# Point mutations in a minibinder against a CRM domain-containing protein

The starting design was a 94-residue helical minibinder that rested its first helix, an adjoining loop and its fourth helix against a CRM domain-containing protein from Betaproteobacteria. All structures and binding outcomes described here were predicted computationally, not measured.

Target sequence: MLQLSSAQRSELRAQAHNLNPVVSIAENGLTEAVLKEIDLNLRAHQLIKIRVYGDSRENRIAFYEQICAQLDAAPVQHIGKLLVVFRPAPIEKAAAEAKKSQNSRRPASEPRKTKRAHQG

Starting binder sequence: SLEPDIAFLDNIYDLEALDGFFERIEEIMKRYGAEKLSPKQIEAFERAKKVYKEWKKAKKEGKDKKLEERLEEELEEALFYFMNLFVEFIEANQ

Folding the sequences together gives this model.
């Protein structure tokens, strides 16, 4: 489960209120197919809103915990039947942008890459 | 401190029991200075309370499930919107 700082939570909260739900969890619950759909939406959007149908508070809490644990995502907000989750994009894009910014100087870079894994 | 007030705002698990939630919001408002609320913050709070009352009434009458669902969604949207404005109020007036 991904951990968020207070500053990260504040930024994500501000973005989340404009979101429409992109995934629904219906009567069949949190199936493998639904988890795959959530994973794909986290890859595409990083911050998503999920609607849970049904009246069981306990199910909503359990689904939220399972999603965040299994997909290495962070819980942001739980309001009623709506769950907001966040998972950051890989950092490969940042590395590519750093290479592009060498216009007037020789690119004498040495440490070819960091050793960090950036995939979620 | 601010952390318990803000953490309280992020998790509204049960929409049917919001009377206590709204009472606590009013206590927080008094603590930070209710006079410092913007018209937009006040309007968002009043809208959330109004939609809550309408939703509870529709749910008690039980005669129109589509209306209940629409009001529940409207309440969730109203709460998300209000919460963001109210966290800004708390953070700006500490």
């Amino acid at each position: 489960m991904l951990q968020l700082s207070s500053a990260q939570r504040s930024e994500l909260r501000a973005q989340a209120h404009n979101l429409n739900p992109v995934v629904s969890i219906a009567e069949n619950g949190l199936t493998e197919a639904v988890l795959k759909e959530i994973d794909l939406n986290l890859r595409a959007h990083q911050l998503i809103k999920i609607r849970v149908y049904g009246d069981s508070r306990e199910n909503r809490i359990a689904f939220y915990e399972q999603i965040c644990a299994q997909l290495d995502a962070a819980p942001v907000q739980h309001i009623g039947k709506l769950l907001v989750v966040f998972r950051p994009a890989p950092i490969e894009k940042a590395a590519a942008e750093a290479k592009k910014s060498q216009n007037s100087r020789r690119p004498a870079s040495e440490p070819r890459k960091t050793k960090r894994a950036h995939q979620g | 401190s601010l952390e318990p007030d803000i953490a309280f705002l992020d998790n509204i698990y049960d929409l049917e029991a919001l009377d206590g939630f709204f009472e606590r919001i009013e206590e927080i408002m008094k603590r930070y200075g209710a006079e410092k609320l913007s018209p937009k913050q006040i309007e968002a709070f009043e809208r959330a309370k109004k939609v809550y009352k309408e939703w509870k009434k529709a749910k008690k009458e039980g005669k129109d499930k589509k209306l209940e669902e629409r009001l529940e969604e409207e309440l969730e949207e109203a709460l998300f919107y209000f919460m963001n404005l109210f966290v800004e109020f708390i953070e700006a007036n500490q």

In binder helix 1, Glu3 hydrogen-bonded to target Ser6, and Asp10 formed salt bridges with target Arg9 and Arg13. The backbones of binder Asp10 and Ile12 paired with the edge of a target strand and the loop beyond it, at target His78 and Gly80. Binder Tyr13 lay against target Arg57, Ile61 and His78.

In binder helix 4, Phe80 covered a patch formed by target His17, Lys49, Gln77, Ile79, Leu82 and Val84. To one side, binder Glu72, Glu73 and Glu76 faced target Lys81 and Arg51. To the other, binder Asn84 and Val87 met the target helix carrying Arg13 and His17.

Each mutant carried one binder mutation and was compared with the reference, meaning the best design up to that point.

## 1. Asn84 to Val

Mutating Asn84 to Val raised predicted affinity sharply. The asparagine, in helix 4, had touched only target His17, whereas valine lay against target Arg13, Ala14 and His17. A nonpolar side chain probably suited the alanine methyl group and the hydrocarbon portions of its neighbours. Binder Tyr81 also reached target His17, and binder Glu73 gained a salt bridge with target Arg51. This mutant became the reference.

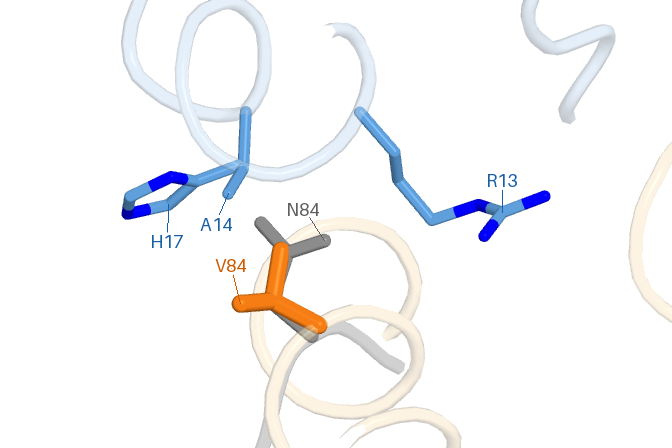
Asn84 to Val, with the old side chain in gray, the new one in orange, and target Arg13, Ala14 and His17 in blue. These views use one predicted model apiece and draw its polar contacts as dashes; the description keeps to bonds found in a majority of the models.

## 2. Glu72 to Lys

With Glu72 to Lys, the modelled interaction became much weaker. The glutamate in helix 4 had rested against target Lys81 and formed a salt bridge with it. Lysine placed a positive charge beside that same residue, so the loss probably reflected attraction turning into repulsion.

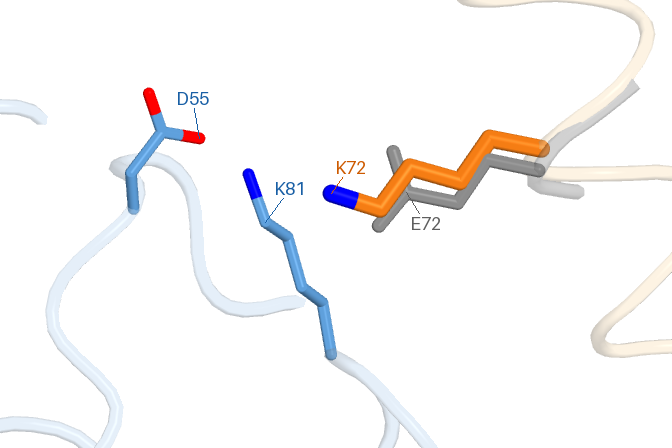
Glu72 to Lys, shown with target Asp55 and Lys81.

## 3. Asn11 to Leu

The loop mutation Asn11 to Leu produced a large predicted loss. Asparagine had only grazed target His78, and leucine made similarly marginal contact with target Gln77 and His78, while binder Asp10 gained packing against target Arg9. These contacts did not explain the result.

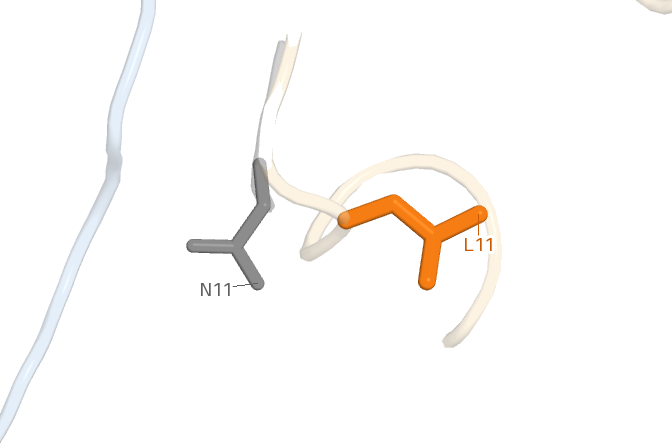
Asn11 to Leu, with the old binder laid onto the new pose and no target residue close enough to draw.

## 4. Asn11 to Val

The Asn11 to Val mutant underperformed in silico. Valine made fuller contact with target His78 than asparagine had, but binder Ile12 lost its contact with target Ile79, and binder Glu73 its salt bridge with target Arg51. Because position 11 lay between the residues that paired with the target backbone, asparagine may have supported a loop shape suited to that pairing.

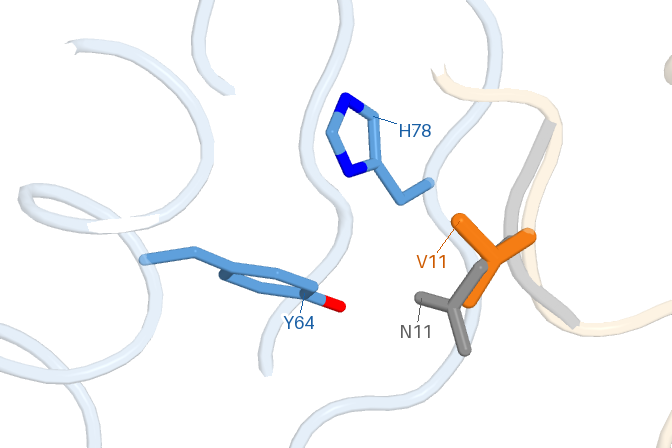
Asn11 to Val, shown with target Tyr64 and His78.

## 5. Glu73 to Gln

Changing Glu73 to Gln left predicted affinity about the same, and the reference was kept. Glutamine preserved the contact between helix 4 and target Arg51 but could not form the salt bridge. That charge pair therefore appeared to contribute little.

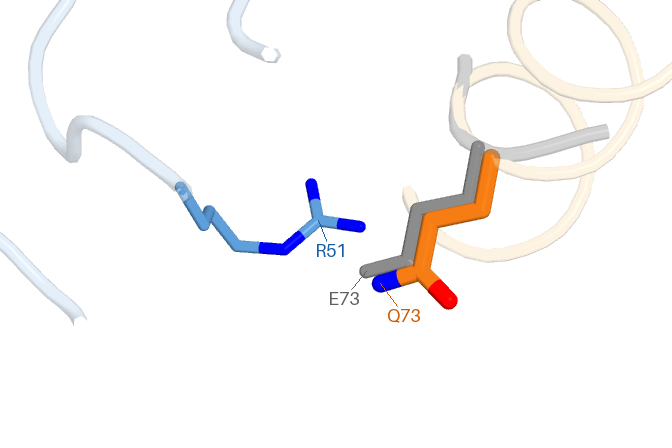
Glu73 to Gln beside target Arg51.

## 6. Phe80 to Ser

On mutation of Phe80 to Ser, the modelled interface deteriorated. The ring had spanned target His17, Lys49, Gln77, Ile79, Leu82 and Val84, whereas serine offered only a hydrogen bond to target His17. Nearby contacts shifted, with binder Met83 meeting target Ile79 as binder Ile12 left it. The small polar side chain probably left the hydrophobic face of the target sheet poorly covered.

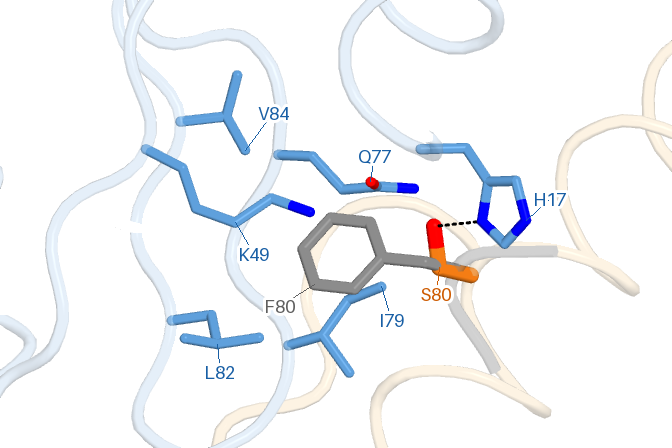
Phe80 to Ser, shown with target His17, Lys49, Gln77, Ile79, Leu82 and Val84.

## 7. Val84 to Thr

Mutating binder Val84 to Thr caused predicted affinity to fall steeply. Threonine stayed against target Ala14 but lost target Arg13 and His17, and the salt bridge from binder Glu73 to target Arg51 also disappeared. Valine and threonine have nearly the same shape, which suggested that a hydroxyl in place of a methyl group was poorly accommodated here.

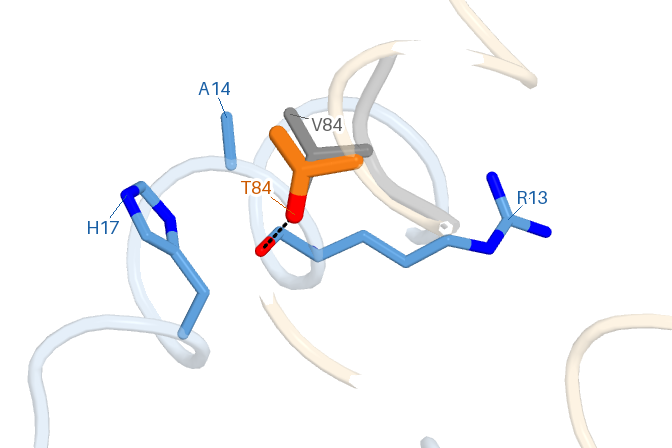
Binder Val84 to Thr, shown with target Arg13, Ala14 and His17.

## 8. Met83 to Gln

The Met83 to Gln mutant performed on a par with the reference in silico and was not retained. Methionine, in helix 4, had only skimmed target Gln77 and Ile79. Glutamine hydrogen-bonded to target Gln77, and binder Asp10 gained packing against target Arg13. The new bond may have done no more than repay the cost of desolvating and ordering a flexible polar side chain.

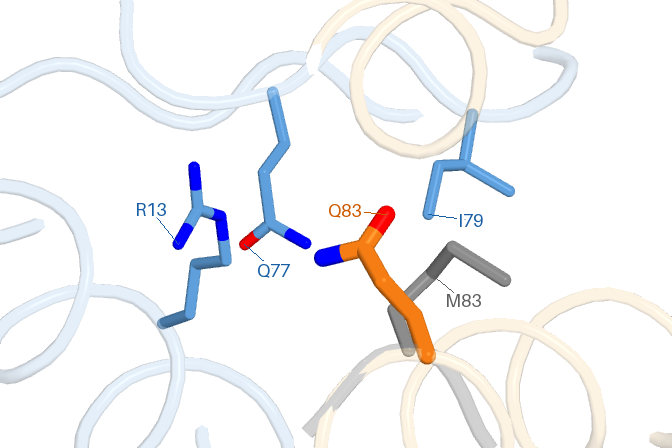
Met83 to Gln, shown with target Arg13, Gln77 and Ile79.

## 9. Phe80 to Thr

Phe80 to Thr made the modelled interaction far weaker. Of the broad patch under the ring, threonine reached only target His17 and Ile79. Binder Met83 replaced binder Leu79 against target Ile79, and binder Glu91 lost a hydrogen bond to target Ser10. As with serine, a short polar residue seemed unable to supply the surface that phenylalanine had buried.

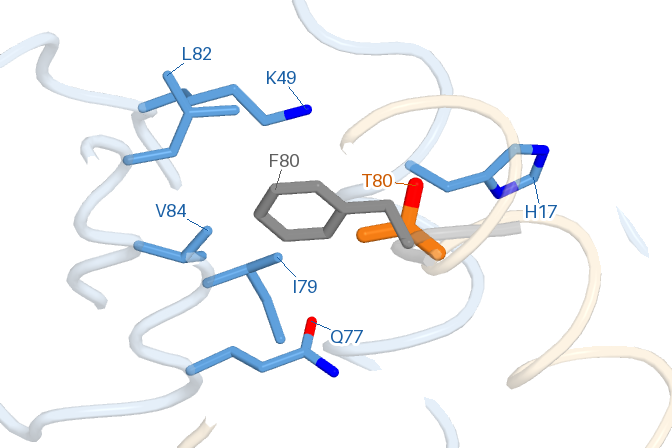
Phe80 to Thr, shown with target His17, Lys49, Gln77, Ile79, Leu82 and Val84.

## 10. Glu76 to Lys

Mutating Glu76 to Lys brought a large predicted loss. This helix 4 glutamate had formed a salt bridge with target Arg51, hydrogen-bonded to the backbone of target Lys81 and touched target Leu82. The mutant could not be placed reliably on the target, so its contacts were unknown. Repulsion from this basic part of the target was a plausible cause.

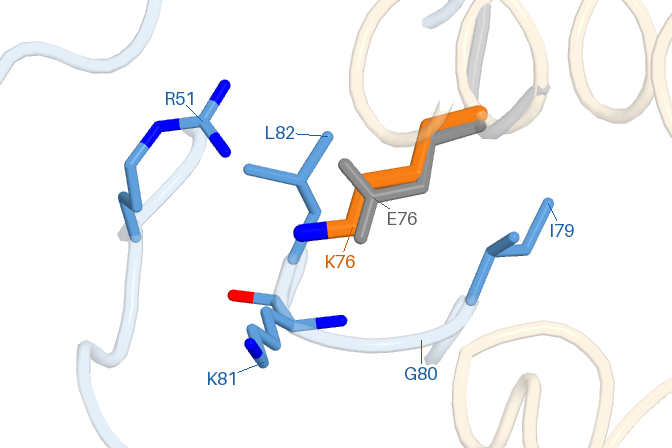
Glu76 to Lys, with the mutant laid onto the earlier design's pose beside target Arg51, Ile79, Gly80, Lys81 and Leu82.

## 11. Glu91 to Lys

Glu91 to Lys had no appreciable effect on predicted affinity and was not carried forward. The hydrogen bond to target Ser10 gave way to a glancing contact. Elsewhere, binder Phe80 exchanged target Leu82 for target Arg13 and Ala16. This end of helix 4 seemed peripheral enough to tolerate a charge reversal.

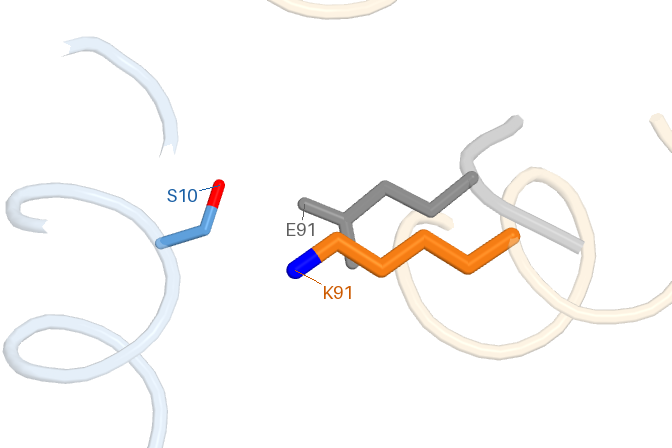
Glu91 to Lys beside target Ser10.

## 12. Tyr13 to Thr

With Tyr13 to Thr in the binder loop, the modelled interface improved. Threonine gave up target Ile61 but kept the contacts with target Arg57 and His78, as well as the hydrogen bond from its backbone to target Arg60. It also added a hydrogen bond to target Arg57, so a short hydroxyl-bearing side chain may have fitted this polar surface better. The mutant, now carrying Thr13 and Val84, became the reference.

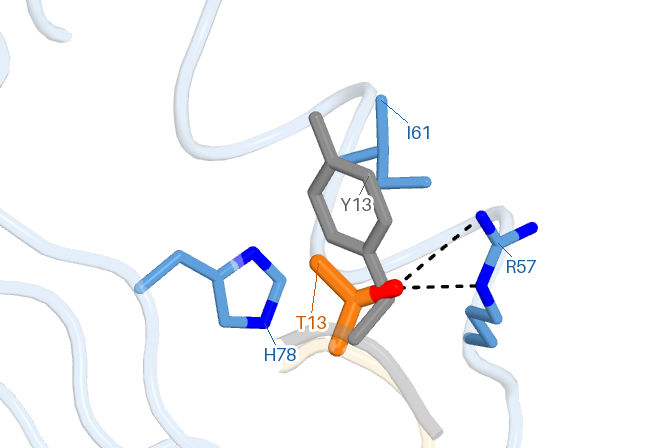
Tyr13 to Thr, shown with target Arg57, Ile61 and His78.

## 13. Asn11 to Asp

After mutation of Asn11 to Asp, predicted affinity fell. Like asparagine, aspartate stayed at the fringe of the interface, brushing target Tyr64, Gln77 and His78. The backbones of binder Leu9 and Asp10 gained hydrogen bonds to target Gln77, but some packing was lost, including that of binder Val87 against target Arg13. These mixed changes gave no clear cause, although a role for asparagine in shaping the loop remained possible.

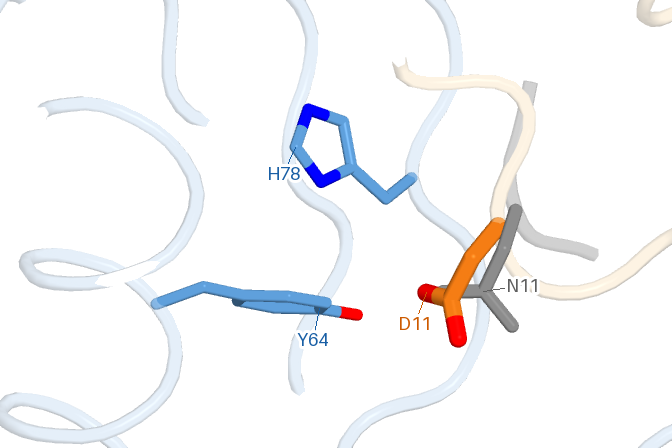
Asn11 to Asp, shown with target Tyr64 and His78.

## 14. Glu73 to Ile

Glu73 to Ile gave neither a predicted gain nor a loss, so the reference stood. In this reference, the glutamate lay against target Arg51 without a salt bridge, and isoleucine scarcely reached that residue. Even the packing at this position thus seemed dispensable.

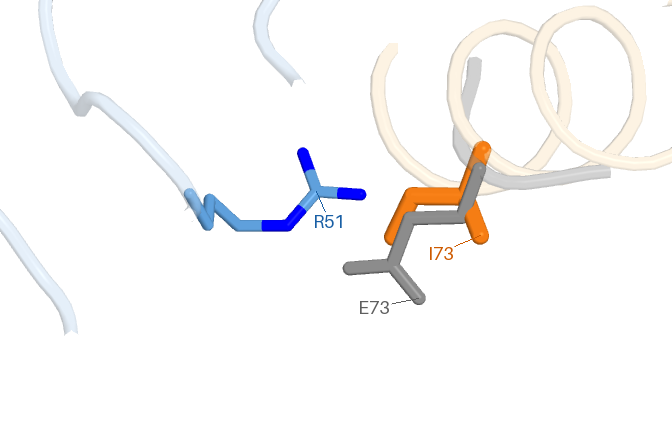
Glu73 to Ile beside target Arg51.

## 15. Met83 to Thr

The Met83 to Thr mutant outperformed the reference in silico. Threonine replaced methionine's faint contacts with a hydrogen bond to target Gln77, and the backbone of binder Leu9 bonded to the same residue. Glutamine at position 83 had also bonded to target Gln77, in an earlier reference and without benefit, so threonine's compactness may have mattered as well. Thr83 was carried forward with Thr13 and Val84 in the new reference.

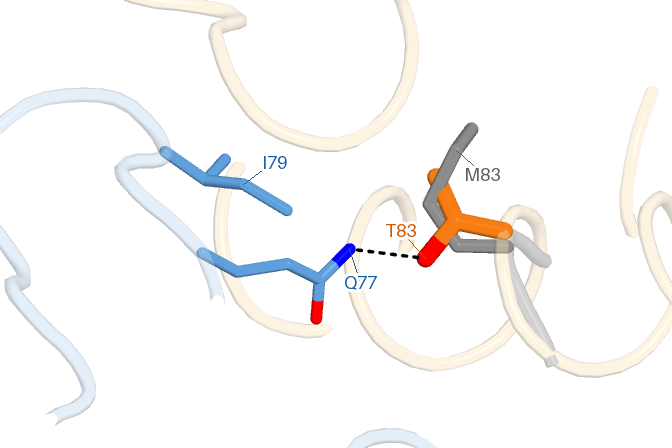
Met83 to Thr, shown with target Gln77 and Ile79.

## 16. Glu76 to Phe

With Glu76 to Phe, the modelled interaction was about as strong as before, and the mutation was not kept. The glutamate, which had no salt bridge in this reference, had bonded to the backbone of target Lys81 and touched target Leu82. Phenylalanine instead lay across target Gly80, Lys81 and Leu82. Packing may have offset the lost hydrogen bond, suggesting that this position disfavored positive charge without requiring an acid.

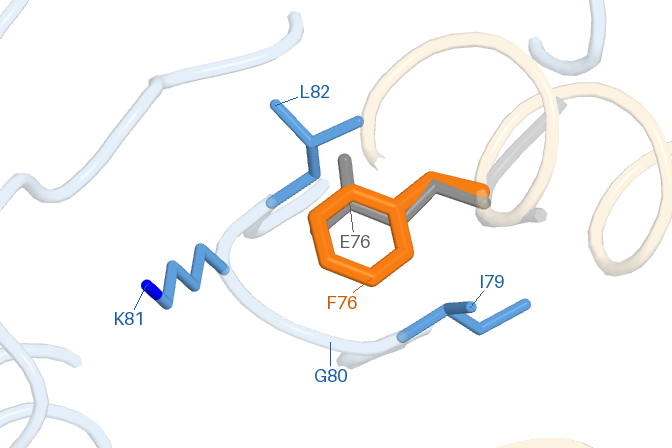
Glu76 to Phe, shown with target Ile79, Gly80, Lys81 and Leu82.

## 17. Val84 to Trp

Mutating binder Val84 to Trp left predicted affinity essentially level, and valine was retained. Tryptophan covered target Arg13, Ala14 and His17, as valine had, so largely nonpolar coverage appeared to matter more than size. The backbone of binder Leu9 lost its hydrogen bond to target Gln77 without evident cost.

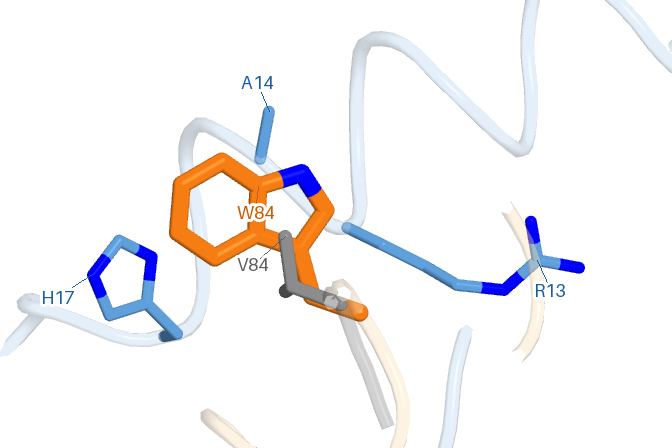
Binder Val84 to Trp, shown with target Arg13, Ala14 and His17.

## 18. Tyr81 to Asn

The Tyr81 to Asn mutant roughly matched the reference in silico and did not replace it. The helix 4 tyrosine had leaned on target His17, which asparagine hardly reached. That contact may have been redundant, since binder Phe80 and Val84 also met the histidine.

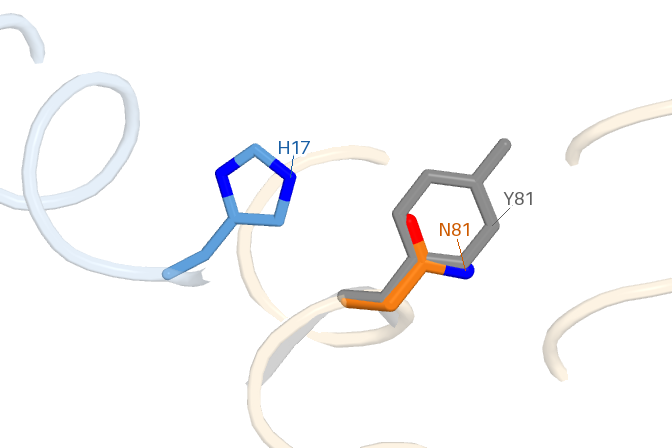
Tyr81 to Asn beside target His17.

## 19. Glu73 to Ile

Glu73 to Ile, this time in the reference containing Thr83, made little difference to predicted affinity and was not adopted. Here the glutamate had both packed against target Arg51 and formed a salt bridge with it, while isoleucine made only slight contact. Neither interaction appeared important.

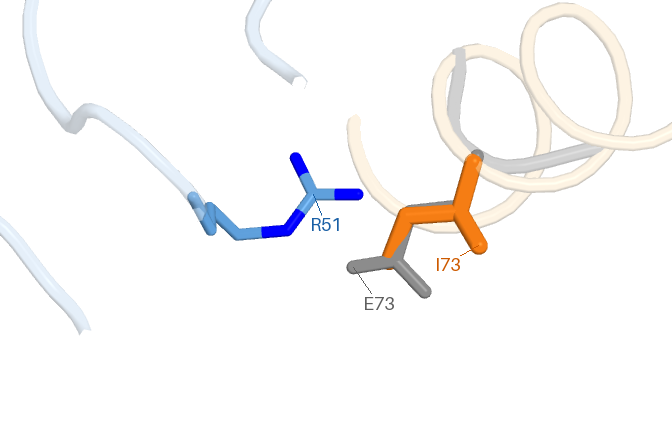
Glu73 to Ile, shown with target Arg51.

## Final design and target preferences

The best design was mutant 15, which combined Tyr13 to Thr, Met83 to Thr and Asn84 to Val. It far outperformed the starting design in silico, and its interface was predicted with confidence.

Final binder sequence: SLEPDIAFLDNITDLEALDGFFERIEEIMKRYGAEKLSPKQIEAFERAKKVYKEWKKAKKEGKDKKLEERLEEELEEALFYFTVLFVEFIEANQ

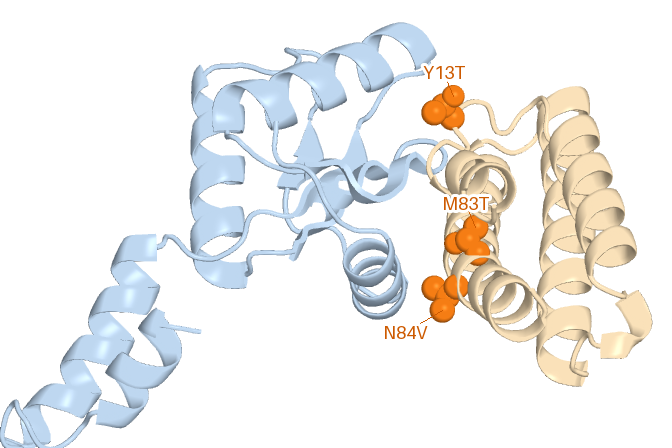
The whole final complex, with the target in pale blue, the binder in pale orange and the side chains that differ from the start as orange spheres.

The predictions favored a nonpolar centre on binder helix 4, with a large ring at position 80 over the target sheet and valine or tryptophan at 84 against target Arg13, Ala14 and His17. Around this centre they favored an acid at binder position 72, facing target Lys81, and threonines at 13 and 83, hydrogen-bonded to target Arg57 and Gln77 respectively. Binder Asn11 was preferred to every replacement tried, despite its minimal contact. The salt bridges of binder Asp10 and the backbone pairing of binder Asp10 and Ile12 persisted in the final design, although neither residue was mutated.

The changes to avoid, according to the predictions, were small polar residues at binder positions 80 and 84, positive charge at 72 or 76, and leucine, valine or aspartate at 11. Position 76 accepted either glutamate or phenylalanine, and positions 73, 81 and 91 tolerated the substitutions tested.